An asparagine, set just after a proline near the start of a helix, marked this site on a putative transcriptional regulator from Deinococcus, of which the sequence may cover only one domain. The binder was a helical miniprotein of 86 residues. All structures and binding effects described here were computed, and however reasonable they look, none was measured.

Target sequence: MRQTLETLDTLIKIDLHSGVPLYLQLAEALKRAIDLGQLQPGDTLPPVRNFASRLRIAPNTIVRAYAALQDAGMIESRAGAGTTITARSHAPPHQHDELLREFRLAATRLLHAGVSTTAMHQELHELESAFKEVSS

Starting binder: SSHRLLTDAERRELVRQAMFHFNLLMLEHQGQLSEESIATLEEVARRFEEEALQMEATEEELDRKIEAFYARLYPLIDQFVREAAQ

Co-folded model of the target and the binder:
Amino acid sequence: MRQTLETLDTLIKIDLHSGVPLYLQLAEALKRAIDLGQLQPGDTLPPVRNFASRLRIAPNTIVRAYAALQDAGMIESRAGAGTTITARSHAPPHQHDELLREFRLAATRLLHAGVSTTAMHQELHELESAFKEVSS
Amino acid sequence: SSHRLLTDAERRELVRQAMFHFNLLMLEHQGQLSEESIATLEEVARRFEEEALQMEATEEELDRKIEAFYARLYPLIDQFVREAAQ
Repeated sequence: MRQTLETLDTLIKIDLHSGVPLYLQLAEALKRAIDLGQLQPGDTLPPVRNFASRLRIAPNTIVRAYAALQDAGMIESRAGAGTTITARSHAPPHQHDELLREFRLAATRLLHAGVSTTAMHQELHELESAFKEVSS
Repeated sequence: SSHRLLTDAERRELVRQAMFHFNLLMLEHQGQLSEESIATLEEVARRFEEEALQMEATEEELDRKIEAFYARLYPLIDQFVREAAQ
């Protein structure tokens, strides 16, 4: 348990000023660690209270992050075994999924601010053009 | 906004996460609690769940109620663990 907590301390960086909910920051950091092989199938995640105390955050934040990972099939919890990384994920999540979630959040904020979809399409078109110019 | 009442679906999801928390705690303390203590904790959790599912609340109000529930539950679990060890 102590070795797992020390590893997670180096992997988890919480930014209280980012505007991103803490549980989402934690879930994404854990998913990234799994994708990179820093957490491997069979590894045990810390008990909720211990992890919350170590990171100095509310226990419910840990629970929400663990629930998200369980819903994605990346962890499971069993009596006596605790919460472990599952071996059943054959394909690591595409890094594109994380970036697309960030894009969707930004696009949602633009729509709520009243930016038209026409304007948003124009921005994407200009970005695509700029990318092709740099790539050639 | 934070001032909006939760929809039924949103409330059910938050309560589901809260009950997942309870399940994790029971698994973490398996073997450390008497059968009587487990029955008491399960009853308290069921009553909380029923109350929370019927609560017309904003997200902030429900989150605070969930936080308050667990702030009381953790010491109760610690007490029951100590009693079972005697």

Trial 1 made two changes to the starting binder, Phe20Trp and Ile38Val, and the result was predicted to bind far more tightly. The start had no reliable placement on the target, but now Trp20, in the binder's first helix, lay against the target's Tyr66 and Gln70. Val38, in the second helix, made no lasting contact. The broad indole ring was the likelier cause, though the changes were never tested separately. Both were carried forward in what became the current lead.

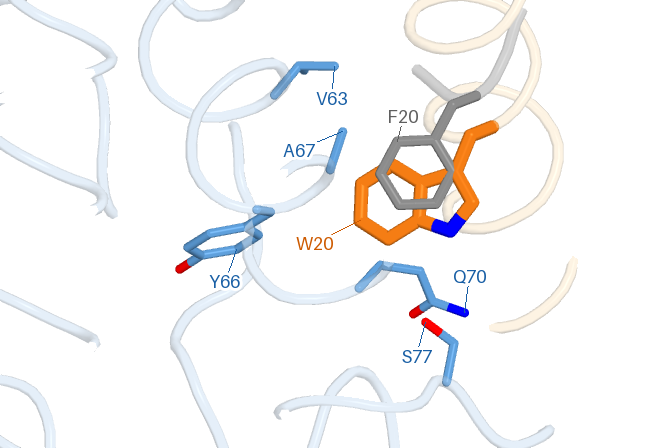
Phe20Trp by the target's Tyr66, Ala67 and Gln70, with the old side chain gray, the new one orange and target residues blue. Each close-up shows one of several predicted models, with close polar atoms joined by dashes; only those that persist from model to model count as bonds in the text.

Trial 2 paired Arg16Met with Asp78Ser and was predicted to be strongly deleterious. In the current lead, Arg16 formed a salt bridge with the target's Asp71, and Asp78, in the third helix, formed another with the target's Arg49. With both charges removed, the binder could no longer be placed with confidence. This trial could not tell which loss mattered more.

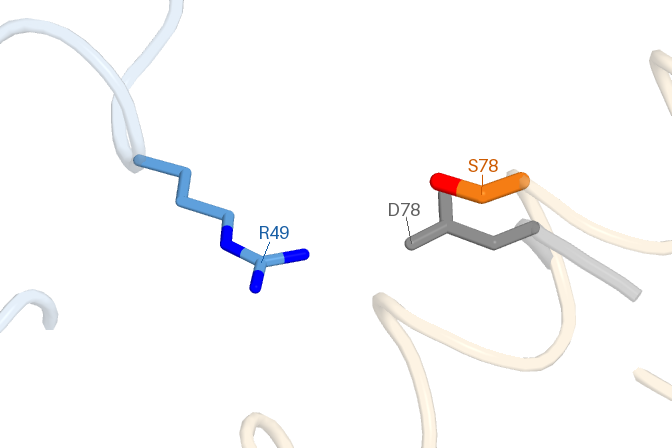
Asp78Ser beside the target's Arg49.

Glu13Lys, in trial 3, was predicted to be neutral and was not kept. Glu13 in the first helix sat near the like charge of the target's Asp71, whereas the lysine only grazed that residue. The binder's Arg16 also lost its bridge to Asp71. Either the effects offset each other or neither counted for much.

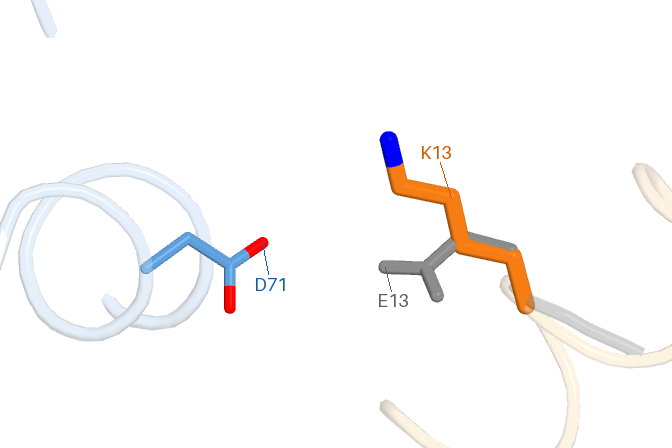
Glu13Lys near the target's Asp71.

With Glu28Pro and Glu67Thr, trial 4 was expected to be a much weaker binder. Glu28 had only brushed the target's Pro47, but Glu67, in the third helix, had rested against the target's Asn60, the asparagine after the proline, and hydrogen-bonded to its backbone. The variant had no dependable binding position. Threonine may have been too short to make that bond, and proline may have disturbed the first helix.

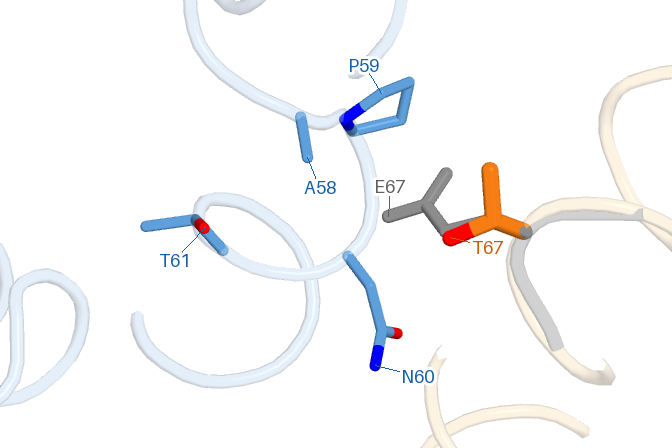
Glu67Thr laid onto the earlier design's pose, near the target's Ala58, Pro59, Asn60 and Thr61.

Trial 5 introduced His21Tyr, which was predicted to be beneficial. Histidine and tyrosine both lay against the target's Val48 and Val63, and the binder's neighbouring Trp20 now also reached the target's Ala67. A larger, more hydrophobic ring plausibly covered the two valines better. Tyr21 joined Trp20 and Val38 in the current lead.

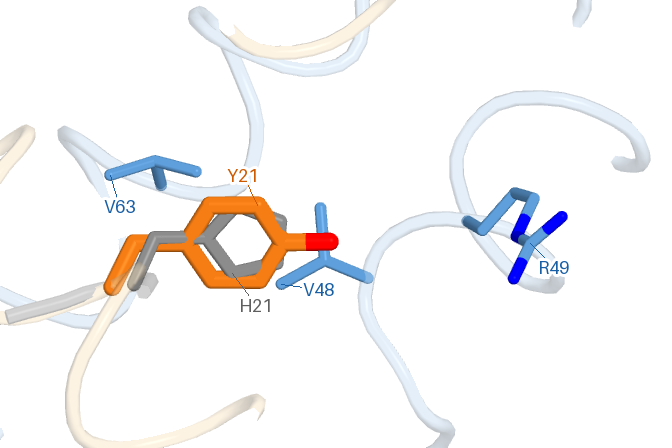
His21Tyr with the target's Val48, Arg49 and Val63.

Trial 6 combined Glu59Gln and Glu67Pro, and predicted binding became far weaker. The binder's Glu59 had formed a salt bridge with the target's Arg64, which an uncharged glutamine cannot do. Proline could not replace the hydrogen bond from Glu67 to the Asn60 backbone and may have kinked the third helix. No convincing docked arrangement emerged, and either change could have been responsible.

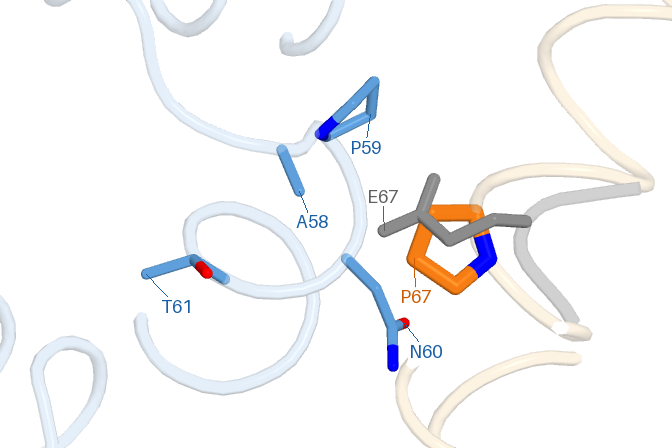
Glu67Pro overlaid on the earlier design's pose, by the target's Pro59 and Asn60.

Arg16Lys and Glu28Lys together, in trial 7, were predicted to be highly deleterious. Arg16 had bridged to the target's Asp71 and Glu28 had skimmed its Pro47, but the variant found no reliable placement. Since position 16 stayed positive, the charge reversal at 28 was a reasonable suspect, although such a faint contact did not explain so large a loss.

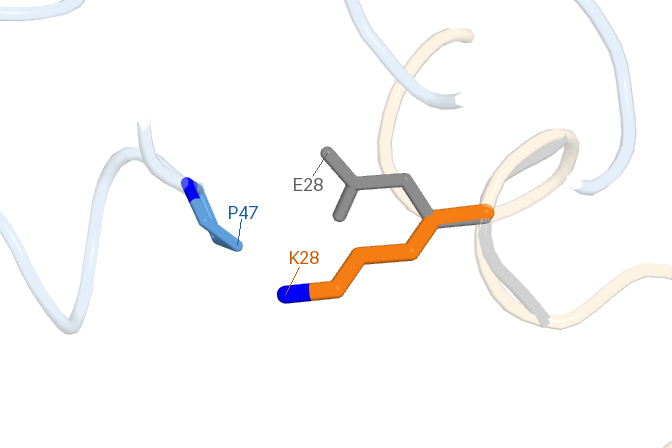
Glu28Lys superimposed on the earlier design's pose, near the target's Pro47.

Trial 8 tried Glu13His with Gln17Glu, a pair predicted to leave binding about the same. His13 removed a like charge near the target's Asp71 and made only marginal contact there. Glu17 kept the glutamine's contact with the target's Ala67 and gained a salt bridge to Arg64, but brought its own negative charge close to Asp71. The repulsion seemed merely to have moved, and the current lead stayed.

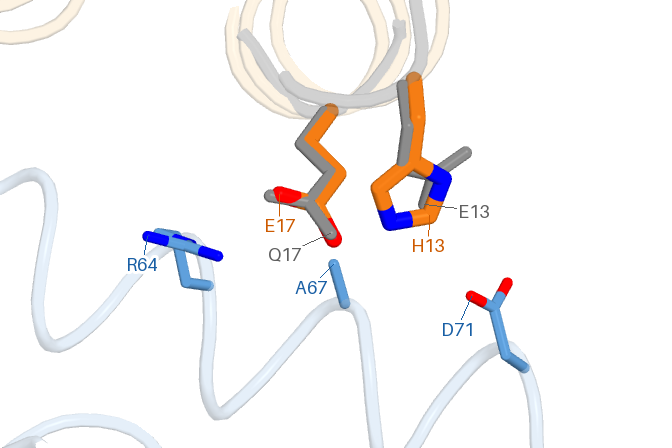
Gln17Glu and Glu13His with the target's Arg64, Ala67 and Asp71.

The variant in trial 9, carrying Glu67Met and Tyr74Glu, was predicted to bind more weakly. Met67 lay against the target's Pro59 and Asn60 but gave up the backbone hydrogen bond. Glu74, in the third helix, touched the target's Arg49 as the tyrosine had, without forming a salt bridge. The binder's Ile66 also lost contact with Asn60, and its Tyr70 with Pro59. Added hydrophobic contact apparently did not repay these losses.

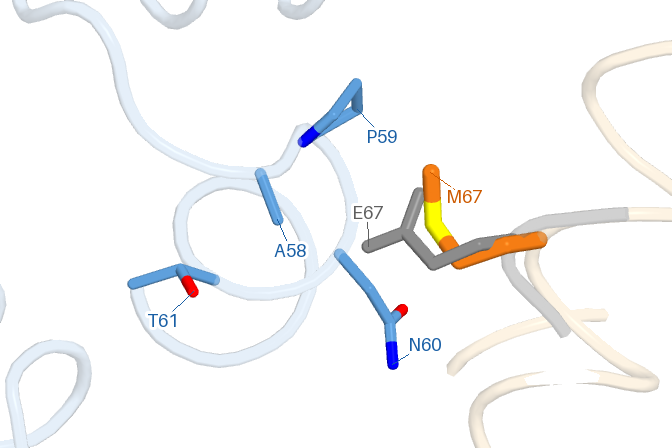
Glu67Met among the target's Ala58, Pro59, Asn60 and Thr61.

Trial 10 made the single change Tyr70Ser and was expected to give a far weaker binder. From the third helix, Tyr70 had covered the target's Pro59, Asn60 and Val63 and hydrogen-bonded to Asn60. Serine held no steady contact. It retained a hydroxyl, but presumably lacked both the reach to use it and the surface to cover the proline and valine.

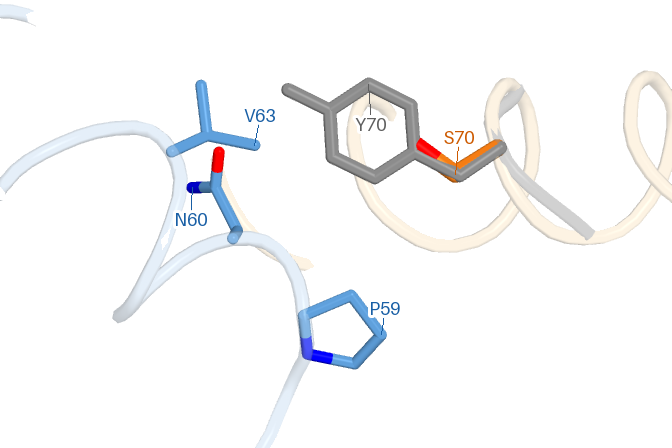
Tyr70Ser facing the target's Pro59, Asn60 and Val63.

In trial 11, Glu28Gln was predicted to be neutral, so it was left behind. A glancing contact with the target's Pro47 gave way to an equally light one with Thr83. This peripheral position did not appear to need a negative charge.

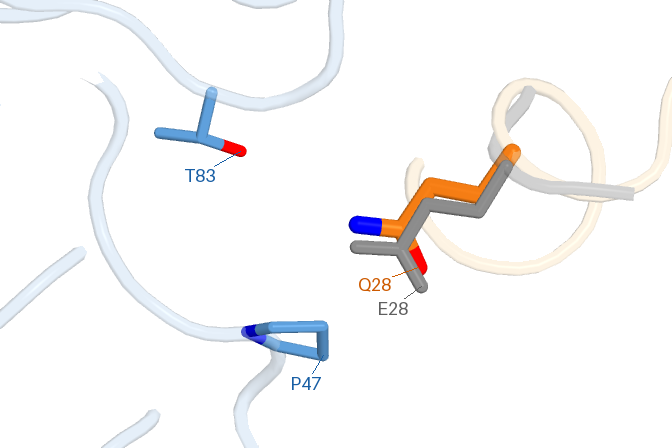
Glu28Gln near the target's Pro47 and Thr83.

Glu28Asp and Tyr74Met came together in trial 12 and were predicted to be deleterious. The shorter Asp28 lost the faint touch on the target's Pro47, while Met74 still lay against Arg49. A flat aromatic ring may suit an arginine better than a flexible chain does. That would also fit trial 9, but neither trial changed position 74 alone.

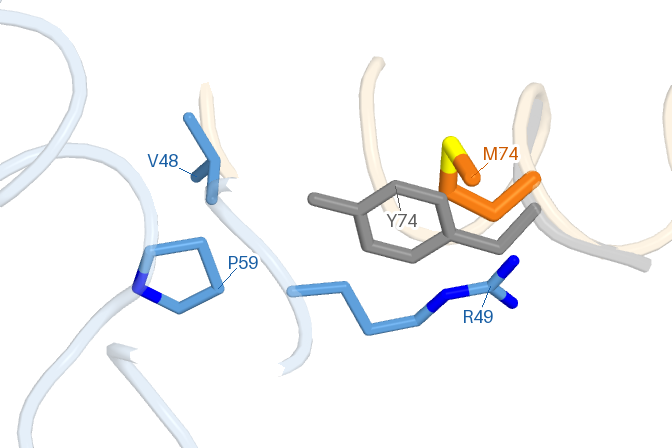
Tyr74Met with the target's Val48, Arg49 and Pro59.

Trial 13, Leu14Phe plus Asp78Glu, was predicted to bind much more weakly. Phe14 in the first helix still leaned on the target's Arg64, and Glu78 still bridged to Arg49. The only contact lost was between the binder's Tyr70 and the target's Pro59. Two larger side chains may have shifted the fit, but the contacts did not account for the size of the drop.

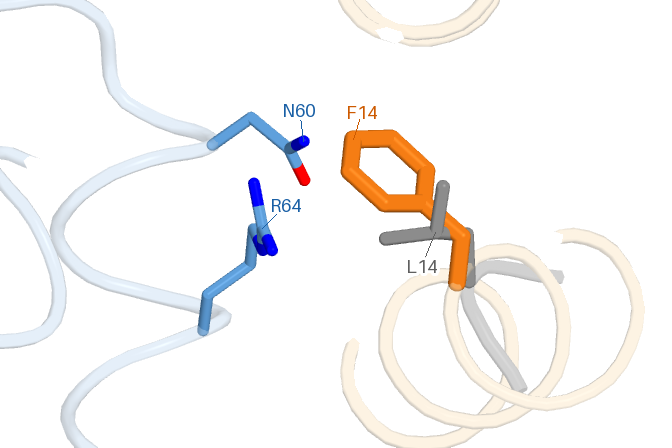
Leu14Phe beside the target's Asn60 and Arg64.

For trial 14 the changes were Leu24Phe and Glu59Pro, and the prediction was strongly deleterious. Leu24 in the first helix had just reached the target's Ser77 and Thr83, whereas Phe24 pressed against both and against Gly82. The binder's Trp20 also gained contact with the target's Val63 and a hydrogen bond to Gln70. Pro59 in the binder, however, lost the glutamate's bridge to the target's Arg64. That loss, helix strain from proline or crowding by Phe24 could have outweighed the new contacts.

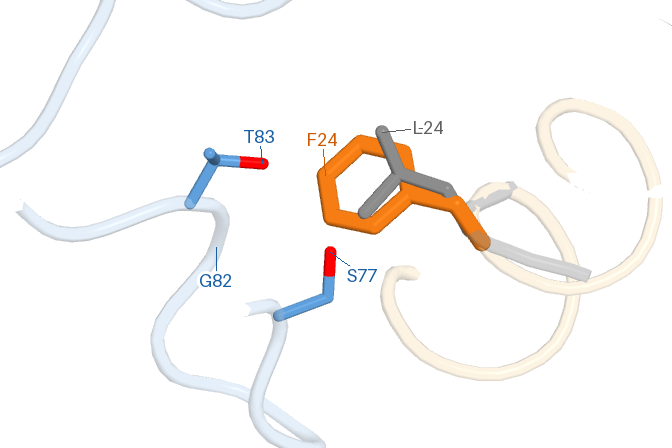
Leu24Phe by the target's Ser77, Gly82 and Thr83.

Arg16Gly, tested alone in trial 15, was predicted to be neutral and was not adopted. Glycine gave up the salt bridge to the target's Asp71 and made no stable contact in its place. The bridge therefore looked dispensable, which shifted suspicion toward Asp78Ser in trial 2 and Glu28Lys in trial 7, without proving either case.

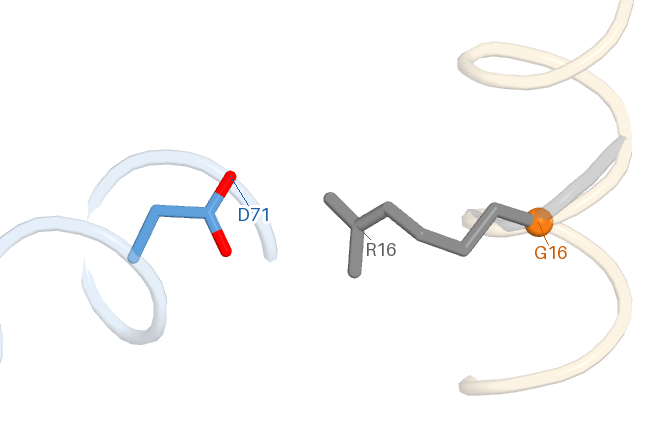
Arg16Gly near the target's Asp71.

Trial 16 made the change Glu67Phe, and a much weaker binder was expected. The hydrogen bond to the target's Asn60 backbone disappeared, and the binder docked differently, with Phe67 against the target's Arg56 and Ile57. Backbone NH groups at the start of a helix lack partners within it, so the glutamate probably acted as a cap that helped hold the binder in place. Threonine, proline, methionine and phenylalanine all appeared in losing variants, consistent with that reading, though only phenylalanine was tested alone.

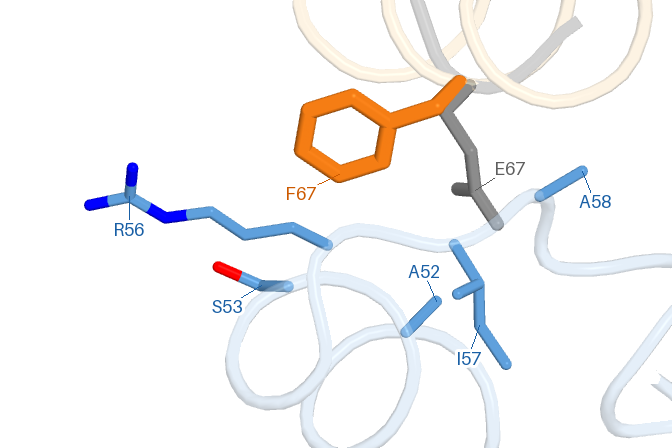
Glu67Phe with the old binder laid onto the new pose, near the target's Arg56, Ile57 and Ala58.

Predicted binding was essentially unchanged by Ile66Met in trial 17, and the current lead stood. Both side chains, on the third helix, rested on the target's Asn60, suggesting some freedom in hydrophobic shape. The binder's Tyr70 lost its contact with the target's Pro59 here too, so that loss alone was unlikely to explain trials 9 and 13.

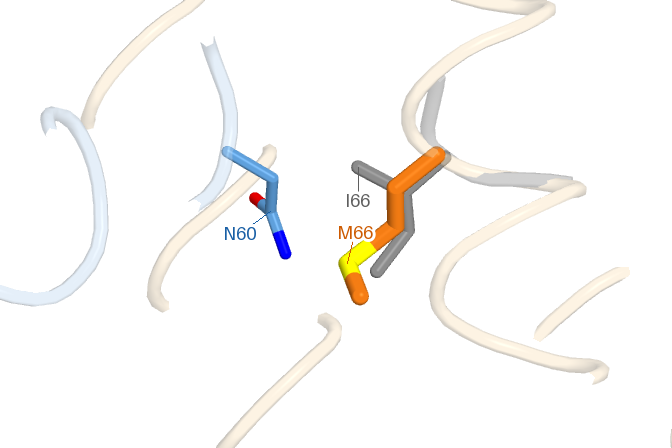
Ile66Met against the target's Asn60.

Trial 18 tested Leu14Ala, which was predicted to be neutral and was not retained. Leucine had lain along the target's Arg64, and alanine had no persistent contact, so this packing seemed to contribute little.

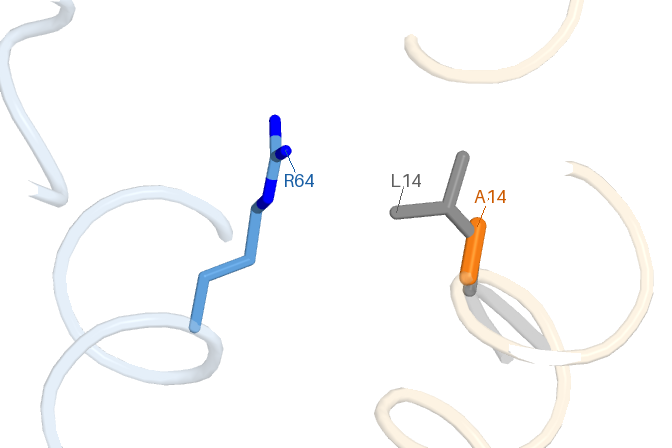
Leu14Ala near the target's Arg64.

The best design overall came from trial 5. It carried Phe20Trp, His21Tyr and Ile38Val, had a confidently modelled interface, and was predicted to bind far more tightly than the start.

Final binder: SSHRLLTDAERRELVRQAMWYFNLLMLEHQGQLSEESVATLEEVARRFEEEALQMEATEEELDRKIEAFYARLYPLIDQFVREAAQ

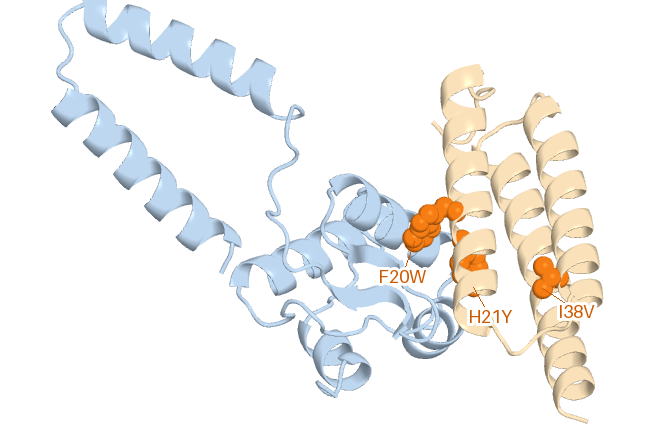
The whole final complex, with the target pale blue, the binder pale orange and side chains that differ from the start as orange spheres.

The predictions favored large aromatic side chains on the binder's first helix: Trp20 over the target's Tyr66, Ala67 and Gln70, and Tyr21 over its Val48 and Val63. On the third helix, they favored Glu67 to bond with the target's Asn60 backbone and Tyr70 to cover Pro59, Asn60 and Val63. Those two had the clearest support as anchors, since replacing either alone was predicted to be very costly. The binder's Asp63 added another hydrogen bond to Asn60 but was never varied.

With less certainty, because they changed only in pairs, the predictions favored keeping the binder's Glu59 opposite the target's Arg64, and its Tyr74 and Asp78 opposite Arg49. Binder positions 13, 14, 16, 28 and 66 each tolerated a substitution, and adjusting charges around the target's Asp71 brought no predicted gain. The changes to avoid were a small residue at 70, a hydrophobic one at 67 and, more tentatively, proline in the contacting helices or lysine at 28.